User: A phenylalanine sits on a strand of the proofreading thioesterase EntH, near a loop carrying neighboring arginines. What does this site want from a 93-residue minibinder?

The target is: MPRSYLDDVRRPGQTVNPLFAFLGVKPVALERERAVLELPFRPEFVQGGGVMAGGLLAALADEAMAHVVLANLEPGRRTATVEMSVRYFRPVLEGALTATAELVHAGRRIVSVEAQVRDAAGRLAAKASGSFFILEPKAP

The starting binder is: GLEEKIAALEKEQKELLDALSADKTLSFEDKIERIADFFEKFYDVMASMSPEEGEEVYNNLKKYIEENFKTEDDKRLGNAALVIYRLIYQMAN

In silico complex, binder last:
Amino acid sequence: MPRSYLDDVRRPGQTVNPLFAFLGVKPVALERERAVLELPFRPEFVQGGGVMAGGLLAALADEAMAHVVLANLEPGRRTATVEMSVRYFRPVLEGALTATAELVHAGRRIVSVEAQVRDAAGRLAAKASGSFFILEPKAP
Amino acid sequence: GLEEKIAALEKEQKELLDALSADKTLSFEDKIERIADFFEKFYDVMASMSPEEGEEVYNNLKKYIEENFKTEDDKRLGNAALVIYRLIYQMAN
Repeated sequence: MPRSYLDDVRRPGQTVNPLFAFLGVKPVALERERAVLELPFRPEFVQGGGVMAGGLLAALADEAMAHVVLANLEPGRRTATVEMSVRYFRPVLEGALTATAELVHAGRRIVSVEAQVRDAAGRLAAKASGSFFILEPKAP
Repeated sequence: GLEEKIAALEKEQKELLDALSADKTLSFEDKIERIADFFEKFYDVMASMSPEEGEEVYNNLKKYIEENFKTEDDKRLGNAALVIYRLIYQMAN
């Protein structure tokens, strides 16, 4: 059986998502109901003010939201972020981040998603919401 | 011909955006779904545009939004329309 992107991205040493490989993102769950991504801590994630970059939390949230959308599409379909918003509730100085995303509403071409980013103690660091566009395969 | 179809696309996109801006009952998500449906209706026209025509239509839409969509809610809607236009144009070409 051909393997799907969602199966491949979970494999150690995967080459289907270079960003996850570069950052060390670990897909914990990639299900229709929710996607969970873990980002193990690295000192390189800390910016000049001594905390993890807010843009990194936003990136992890965006990826979690995109992956729950992908989990609701047929294999080979792609998605793109149309817009997202992020609210930050606390700085993260160290430890792994966990982003959990769930669908809010699935339209024909637009999917609404939300995500939460939590620190290693389970405390809420950020919340995101976003709208995602479903890309059609190119005609042969 | 194609010139008339592009003119229709541009006229109807302004009418749709004006109607969605004025609508106080639809959610943001419902509004951007309507925008996606609109551009899909014109998919064959967008696929027929040259790169220069595609960029010109984008710039006309951007200018219209900048001039007429001033509140934070309107800016959010207009920006989403620009993103969706780009995505569908790229899919068609």

Advisor: All structures and binding effects here are computed, with no experiment behind them. The binder's second helix faces target Ile110, Arg108 and Arg109, while its fourth lies across target Val82 and that phenylalanine, Phe133. Each step makes mutations in the binder and is compared with the baseline, the best design so far.

User: What happens with Ala36 to Trp, Leu87 to Trp and Ile88 to Thr together?

Advisor: All three original residues rest against target Phe133, and Leu87 also meets target Ala80. Predicted binding is greatly reduced. No reliable bound arrangement emerges, so new contacts cannot be read. The tryptophans may crowd the interface, though the smaller, polar threonine could also contribute.

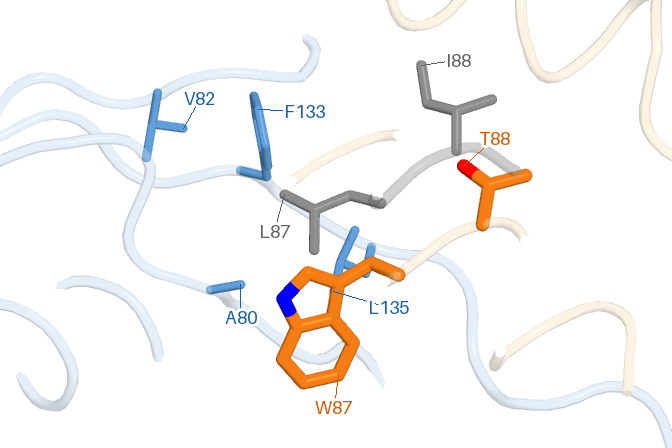
Leu87 to Trp and Ile88 to Thr, with old side chains in gray, new ones in orange, and target Ala80, Val82, Phe133 and Leu135 in blue. Throughout, dashed lines are the polar contacts of just the one model drawn; some don't hold up in repeat predictions, and the text doesn't count them.

User: And Ile84 to Phe alone?

Advisor: Ile84 lies against target Val82. The modelled interaction gets much weaker, and the binder's placement becomes uncertain. An aromatic ring probably needs more room than this spot offers.

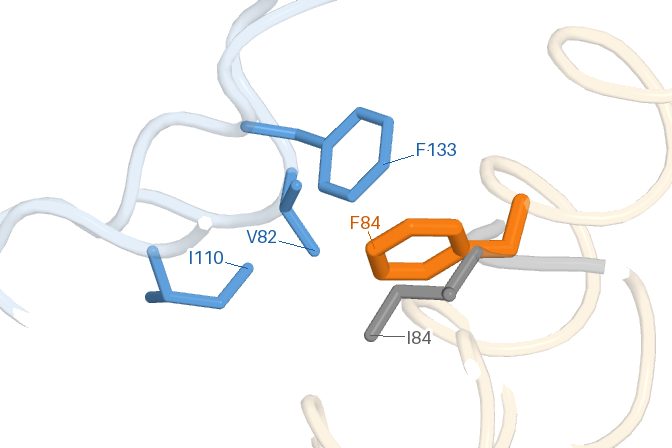
Ile84 to Phe beside target Val82, Ile110 and Phe133.

User: What about Ile32 to Leu?

Advisor: Ile32 touches target Ile110. This mutation is expected to enhance affinity greatly, and it enters the baseline. Leucine keeps the same partner, while binder Glu29 gains a hydrogen bond to target Ser112. Leucine branches farther from the backbone and generally suits helices better, which may let this helix settle against the strand.

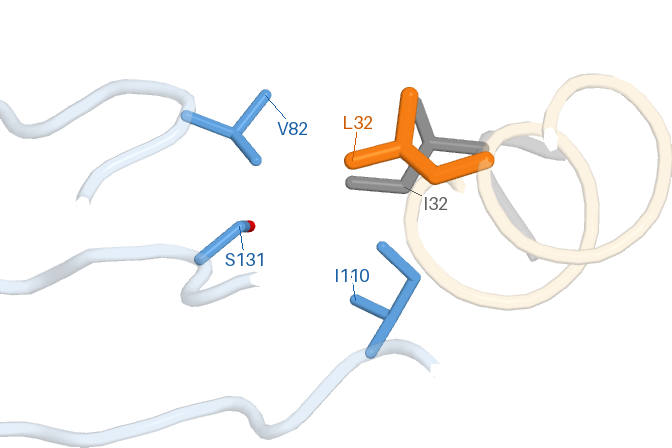
Ile32 to Leu near target Val82, Ile110 and Ser131.

User: How do Phe28 to Ile, Glu33 to Ile and Ile84 to Val fare?

Advisor: Phe28 contacts target Glu83, and Ile84 target Val82. Glu33 lies along target Gly107 through Ile110, hydrogen bonding to the backbone of Arg108, Arg109 and Ile110. Predicted affinity is far lower. Positions 28 and 84 keep their partners, but Ile33 only touches Ile110, without those bonds. Binder Glu29 also approaches the like-charged target Glu83, and binder Leu87 loses target Ala80. The missing backbone bonds are a plausible cause, though this step cannot separate the mutations.

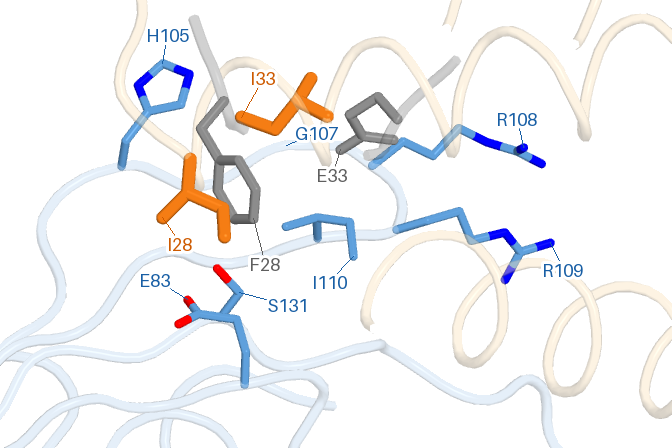
Glu33 to Ile and Phe28 to Ile with target Glu83, Arg108, Arg109 and Ile110.

User: What comes of Glu29 to His, Met46 to Leu and Arg86 to Ala?

Advisor: Glu29 touches and hydrogen bonds to target Ser112, while the other two have no lasting target contact. Predicted binding is improved, so all three are carried forward. His29 keeps the bond and adds packing against target His105, Ile110 and Val111, while positions 46 and 86 stay off the interface. A ring that both packs and bonds may help, but the gain so far belongs to the group.

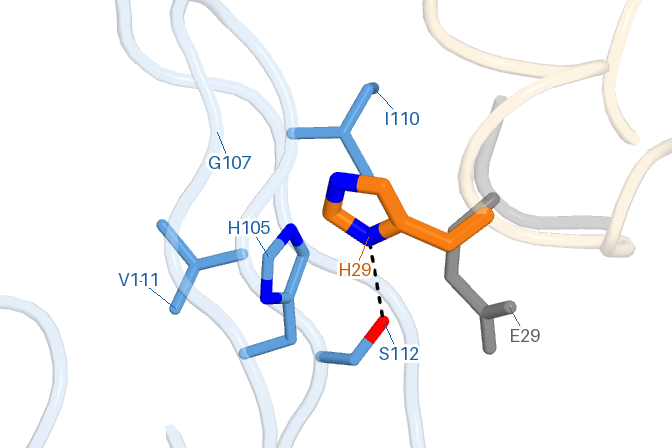
Glu29 to His among target His105, Ile110, Val111 and Ser112.

User: What does Leu87 to Val do?

Advisor: Leu87 spans target Ala80 and Phe133. The change is computed to be unfavorable. Valine keeps Phe133 but seems too short to reach Ala80, and a new contact between binder Ala36 and target Phe133 apparently does not compensate.

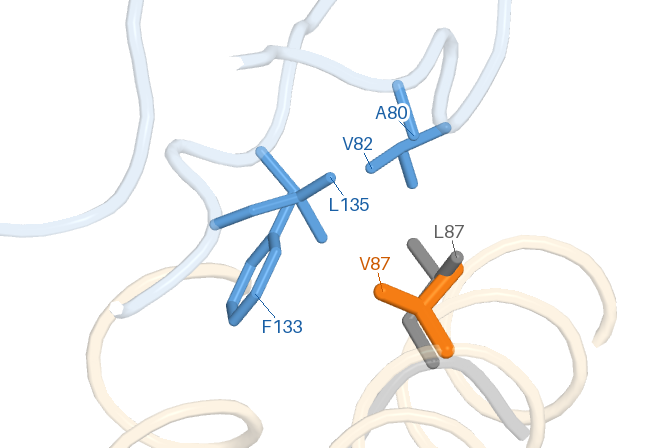
Leu87 to Val facing target Ala80, Val82, Phe133 and Leu135.

User: And His29 to Gly?

Advisor: His29 nestles against target His105, Ile110 and Val111 and bonds to Ser112. The modelled interaction gets weaker. Glycine only grazes Ile110 and Ser112. Losing the side chain's packing and hydrogen bond is the likely cost, and glycine may also loosen the helix.

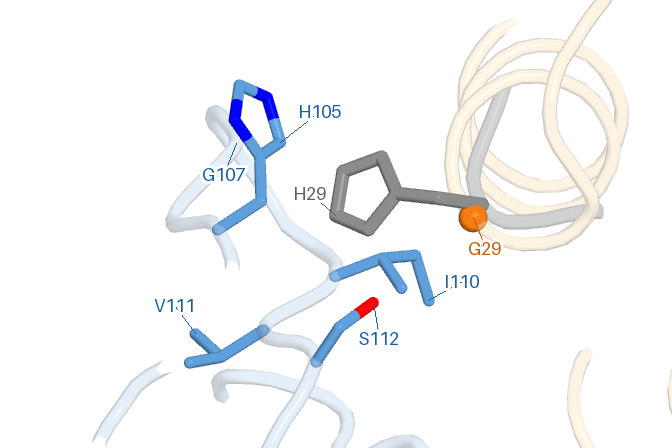
His29 to Gly near target His105, Ile110, Val111 and Ser112.

User: How about Ala92 to Ser?

Advisor: Ala92, on the fourth helix, has no persistent partner on the target. Predicted binding is essentially unchanged, and the baseline keeps alanine. Serine finds no partner either, so its hydroxyl probably adds little.

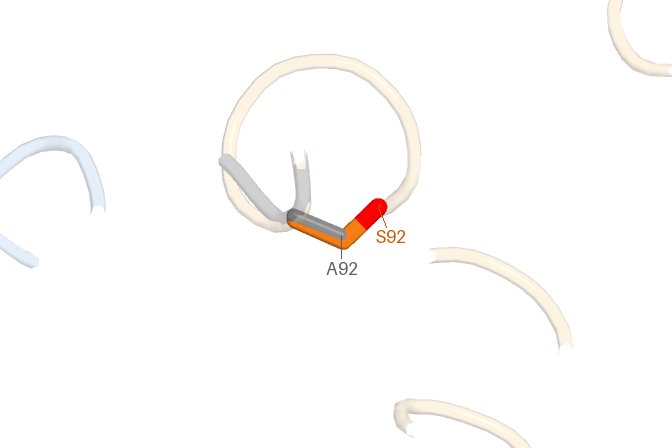
Ala92 to Ser, with no target residue near enough to draw.

User: What about Phe28 to Asp, Leu87 to Met and Ile88 to Val?

Advisor: Phe28 leans on target Glu83, Leu87 on target Ala80 and Phe133, and Ile88 on that same ring. The combination is expected to reduce affinity sharply. Asp28 loses steady contact, although Met87 adds target Val82 and Leu135 and Val88 retains Phe133. Replacing an aromatic ring with an acid near a target glutamate could be costly, but the other mutations may share the blame.

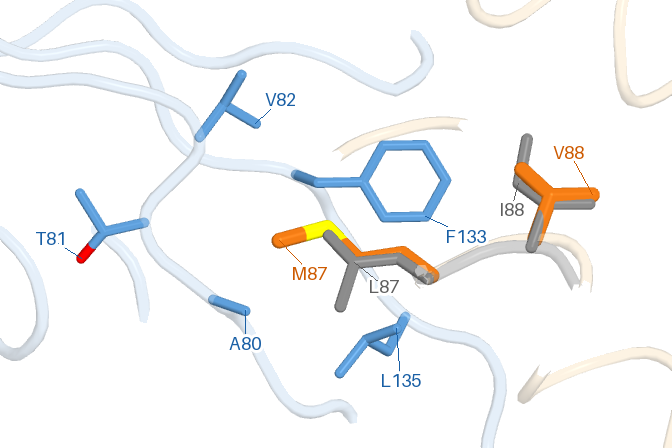
Leu87 to Met and Ile88 to Val against target Ala80, Val82, Phe133 and Leu135.

User: And Leu87 to Met by itself?

Advisor: The leucine covers target Ala80 and Phe133. With methionine, predicted affinity is lower. It keeps both partners and adds target Val82, so the contacts alone do not explain the loss. Perhaps the flexible chain costs more to hold still. The larger drop in the previous step suggests that Asp28, Val88 or both do further harm.

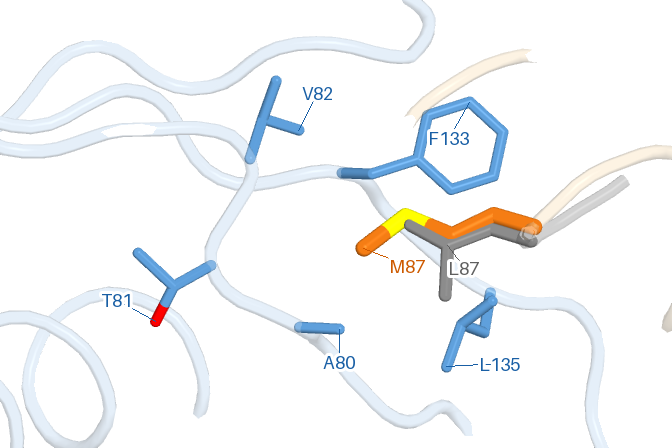
Leu87 to Met beside target Ala80, Val82 and Phe133.

User: What follows from Phe28 to Ile, His29 to Glu and Met91 to Leu?

Advisor: Phe28 meets target Glu83, His29 occupies the patch around target His105 and Ser112, and Met91 reaches target Phe133, Leu135 and Glu136. This set is computed to be strongly unfavorable. Ile28 has no stable contact, Glu29 keeps only Ser112, and Leu91 just brushes Glu136. Packing thins on both helices, which may explain the size of the loss without singling out a mutation.

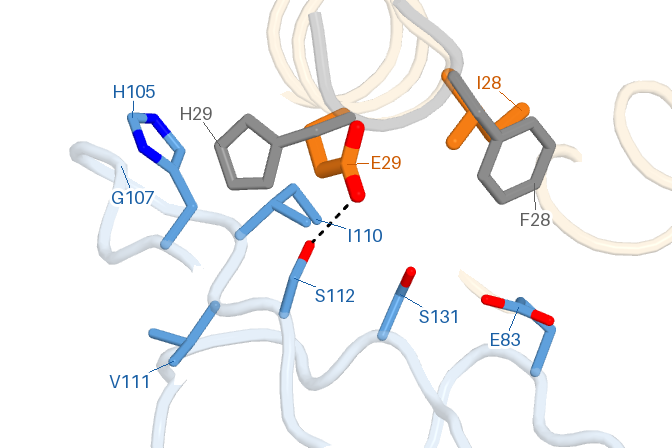
His29 to Glu and Phe28 to Ile with target Glu83, His105, Ile110 and Ser112.

User: How does His29 to Trp turn out?

Advisor: Histidine bonds to target Ser112 while touching His105, Ile110 and Val111. Predicted binding is reduced. Tryptophan lies against target Val104, His105 and Ser112, giving up Ile110, Val111 and the hydrogen bond, and binder Ala36 loses target Arg109. The larger ring apparently cannot sit as histidine does.

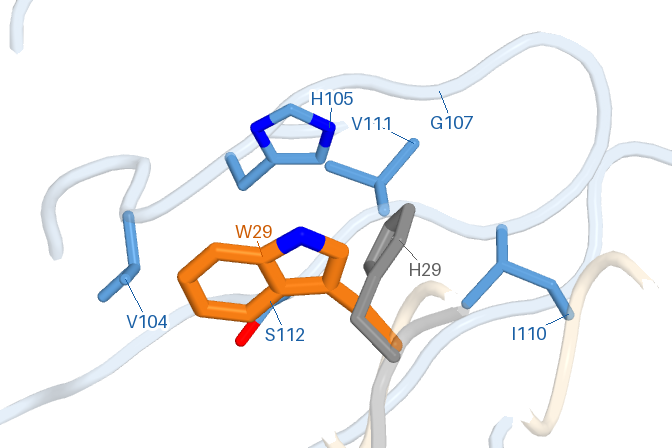
His29 to Trp near target Val104, His105 and Ser112.

User: What about Ala86 to Arg?

Advisor: Ala86 sits on the fourth helix without a regular target contact. The modelled interaction gets stronger, and arginine, the starting residue, returns to the baseline. It has no steady partner either, so direct contacts do not explain the gain. An effect on the binder's own stability or charge is possible.

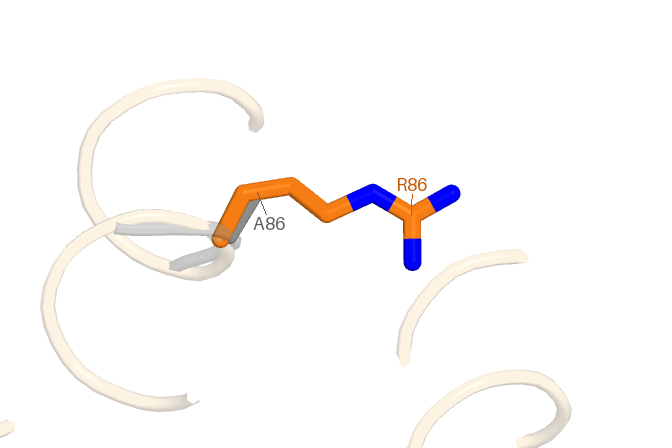
Ala86 to Arg, with no target residue close enough to show.

User: And His29 to Met?

Advisor: In this baseline, His29 keeps its packing and its bond to target Ser112, and also bonds to the backbone of target Ile110. The mutation is expected to reduce affinity. Methionine touches target His105, Ala106 and Ile110 but forms neither bond, suggesting that nonpolar packing alone falls short here.

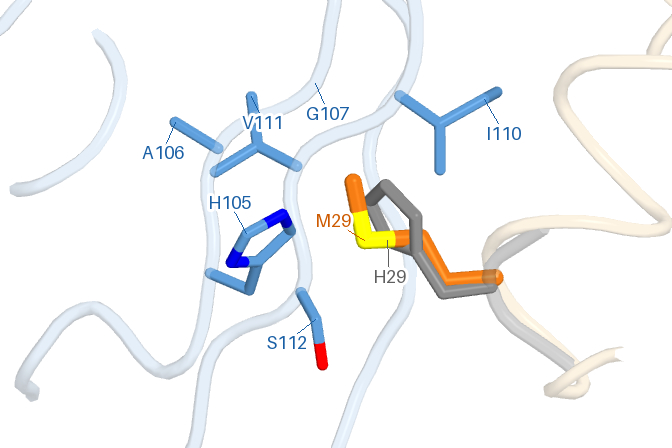
His29 to Met among target His105, Ala106, Ile110 and Ser112.

User: What does Glu33 to Val do?

Advisor: Glu33 bonds to the target backbone at Arg108, Arg109 and Ile110. Predicted affinity is lower with valine. Only packing against Ile110 remains, and binder His29 loses its own backbone bond. A carboxylate can accept hydrogen bonds from backbone amides and valine's side chain cannot, which probably accounts for the loss.

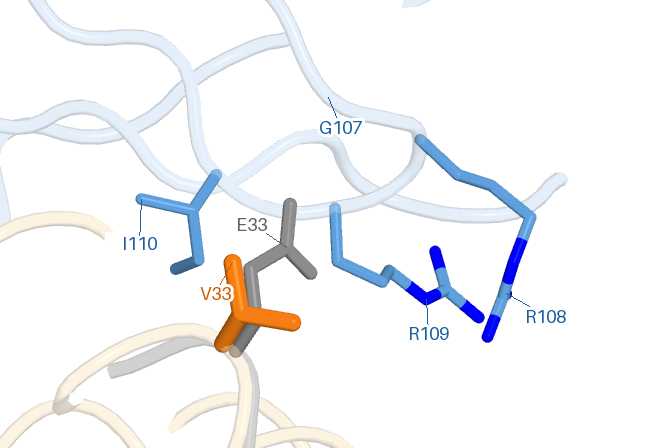
Glu33 to Val beside target Gly107, Arg108, Arg109 and Ile110.

User: How about His29 to Glu alone?

Advisor: His29 contacts target His105, Ile110, Val111 and Ser112. Returning to the starting residue is computed to be unfavorable. Glutamate holds only Ser112, hydrogen bond included, and binder Ala36 and Glu40 stop packing against target Arg109. This isolates a benefit from histidine, likely because it combines bonding with broader packing.

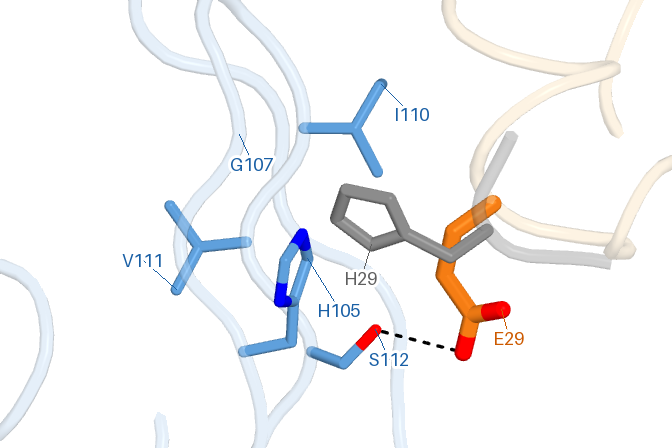
His29 to Glu facing target His105, Ile110, Val111 and Ser112.

User: And Glu33 to Asp?

Advisor: Glu33 reaches along target Gly107 through Ile110, bonding to the backbone there. The modelled interaction gets much weaker. Aspartate touches and bonds to Ile110 only, although binder His29 gains a bond to the backbone of target Gly107. The charge is the same, so reach seems to matter. The contacts do not show why it fares worse than valine, but burying a poorly satisfied charge is one possibility.

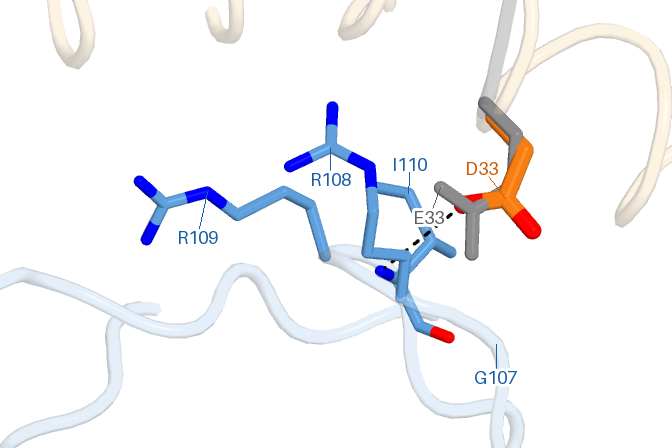
Glu33 to Asp with target Gly107, Arg108, Arg109 and Ile110.

User: What happens with Leu9 to Phe, Ala80 to Ser and Asn93 to Gln in the binder?

Advisor: Leu9 is off the interface, binder Ala80 grazes target Val82, and Asn93 makes a backbone hydrogen bond with target Lys138. Predicted affinity stays about the same, and none is carried forward. Phe9 finds no partner, Ser80 skims target Val82 and Glu83, and Gln93 loses the bond, while binder Ile84 gains target Phe133. These positions may matter little, or their effects may cancel.

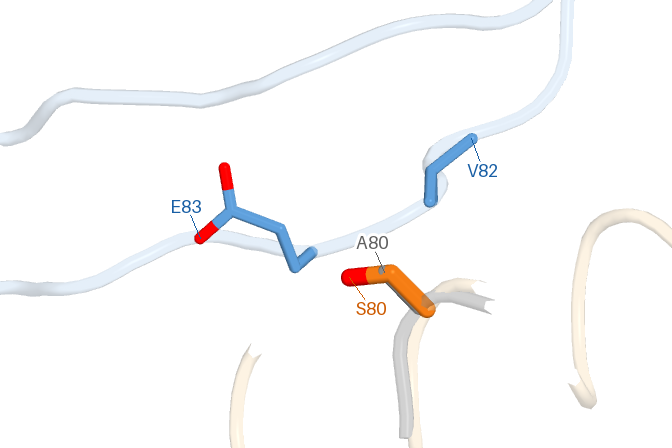
Binder Ala80 to Ser near target Val82 and Glu83.

User: What about His29 to Met, Ala36 to Ile and Asp37 to Trp?

Advisor: His29 bonds to target Ile110 and Ser112, Ala36 touches target Arg109, and Asp37 forms a salt bridge with target Arg108. Predicted binding is greatly reduced. Met29 meets target His105 and Ile110 without hydrogen bonds, Ile36 adds target Ile110 and Phe133, and Trp37 hardly reaches Arg108. Methionine alone costs less, so the lost salt bridge, crowding at position 36 or both probably add to the damage.

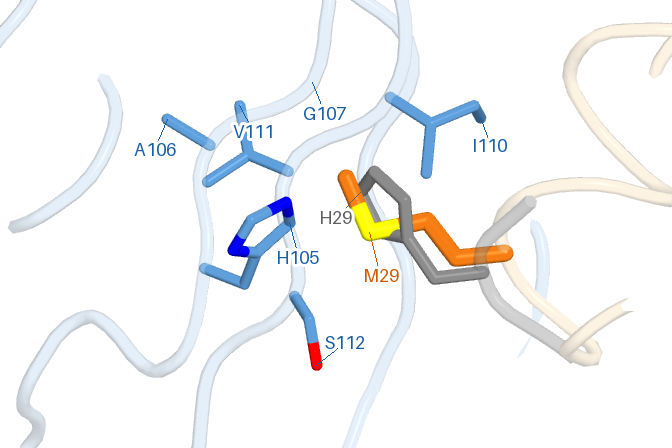
His29 to Met beside target His105, Ile110 and Ser112.

User: Which design comes out best overall?

Advisor: It carries Glu29 to His, Ile32 to Leu and Met46 to Leu, and its predicted affinity is far higher than the starting binder's, with a confidently modelled interface. Single mutations support His29 and Leu32, whereas Leu46 is never examined alone.

Its sequence is: GLEEKIAALEKEQKELLDALSADKTLSFHDKLERIADFFEKFYDVLASMSPEEGEEVYNNLKKYIEENFKTEDDKRLGNAALVIYRLIYQMAN

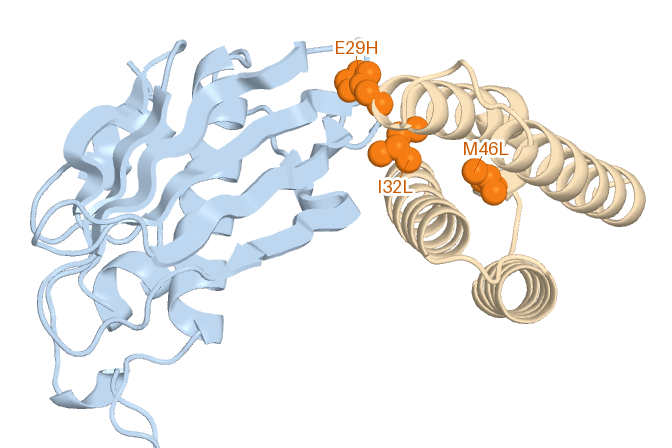
The whole final complex, with the target in pale blue, the binder in pale orange and side chains that differ from the start as orange spheres.

User: So what does this target want from a binder?

Advisor: On the second helix, the predictions favor a glutamate at position 33, long enough to bond to the target backbone from Arg108 to Ile110. They also favor leucine at 32 against target Ile110, and histidine at 29, packing near target His105 while bonding to Ser112. Binder Asp37 and Glu40 pair with the target's loop arginines, and binder Phe28 and Arg76 meet target Glu83, though no step isolates these contributions.

On the fourth helix, they favor nonpolar side chains that fit closely: Ile84 against target Val82, and Leu87 across target Ala80, Phe133 and Leu135. Binder Ile88 and Met91 complete the cover over Phe133, but are changed only in combinations.

The predictions argue against a shorter or nonpolar residue at 33, giving up either packing or hydrogen bonding at 29, phenylalanine at 84, and valine or methionine at 87. At this site, matching shape and reach appears to count for more than adding bulk or contacts.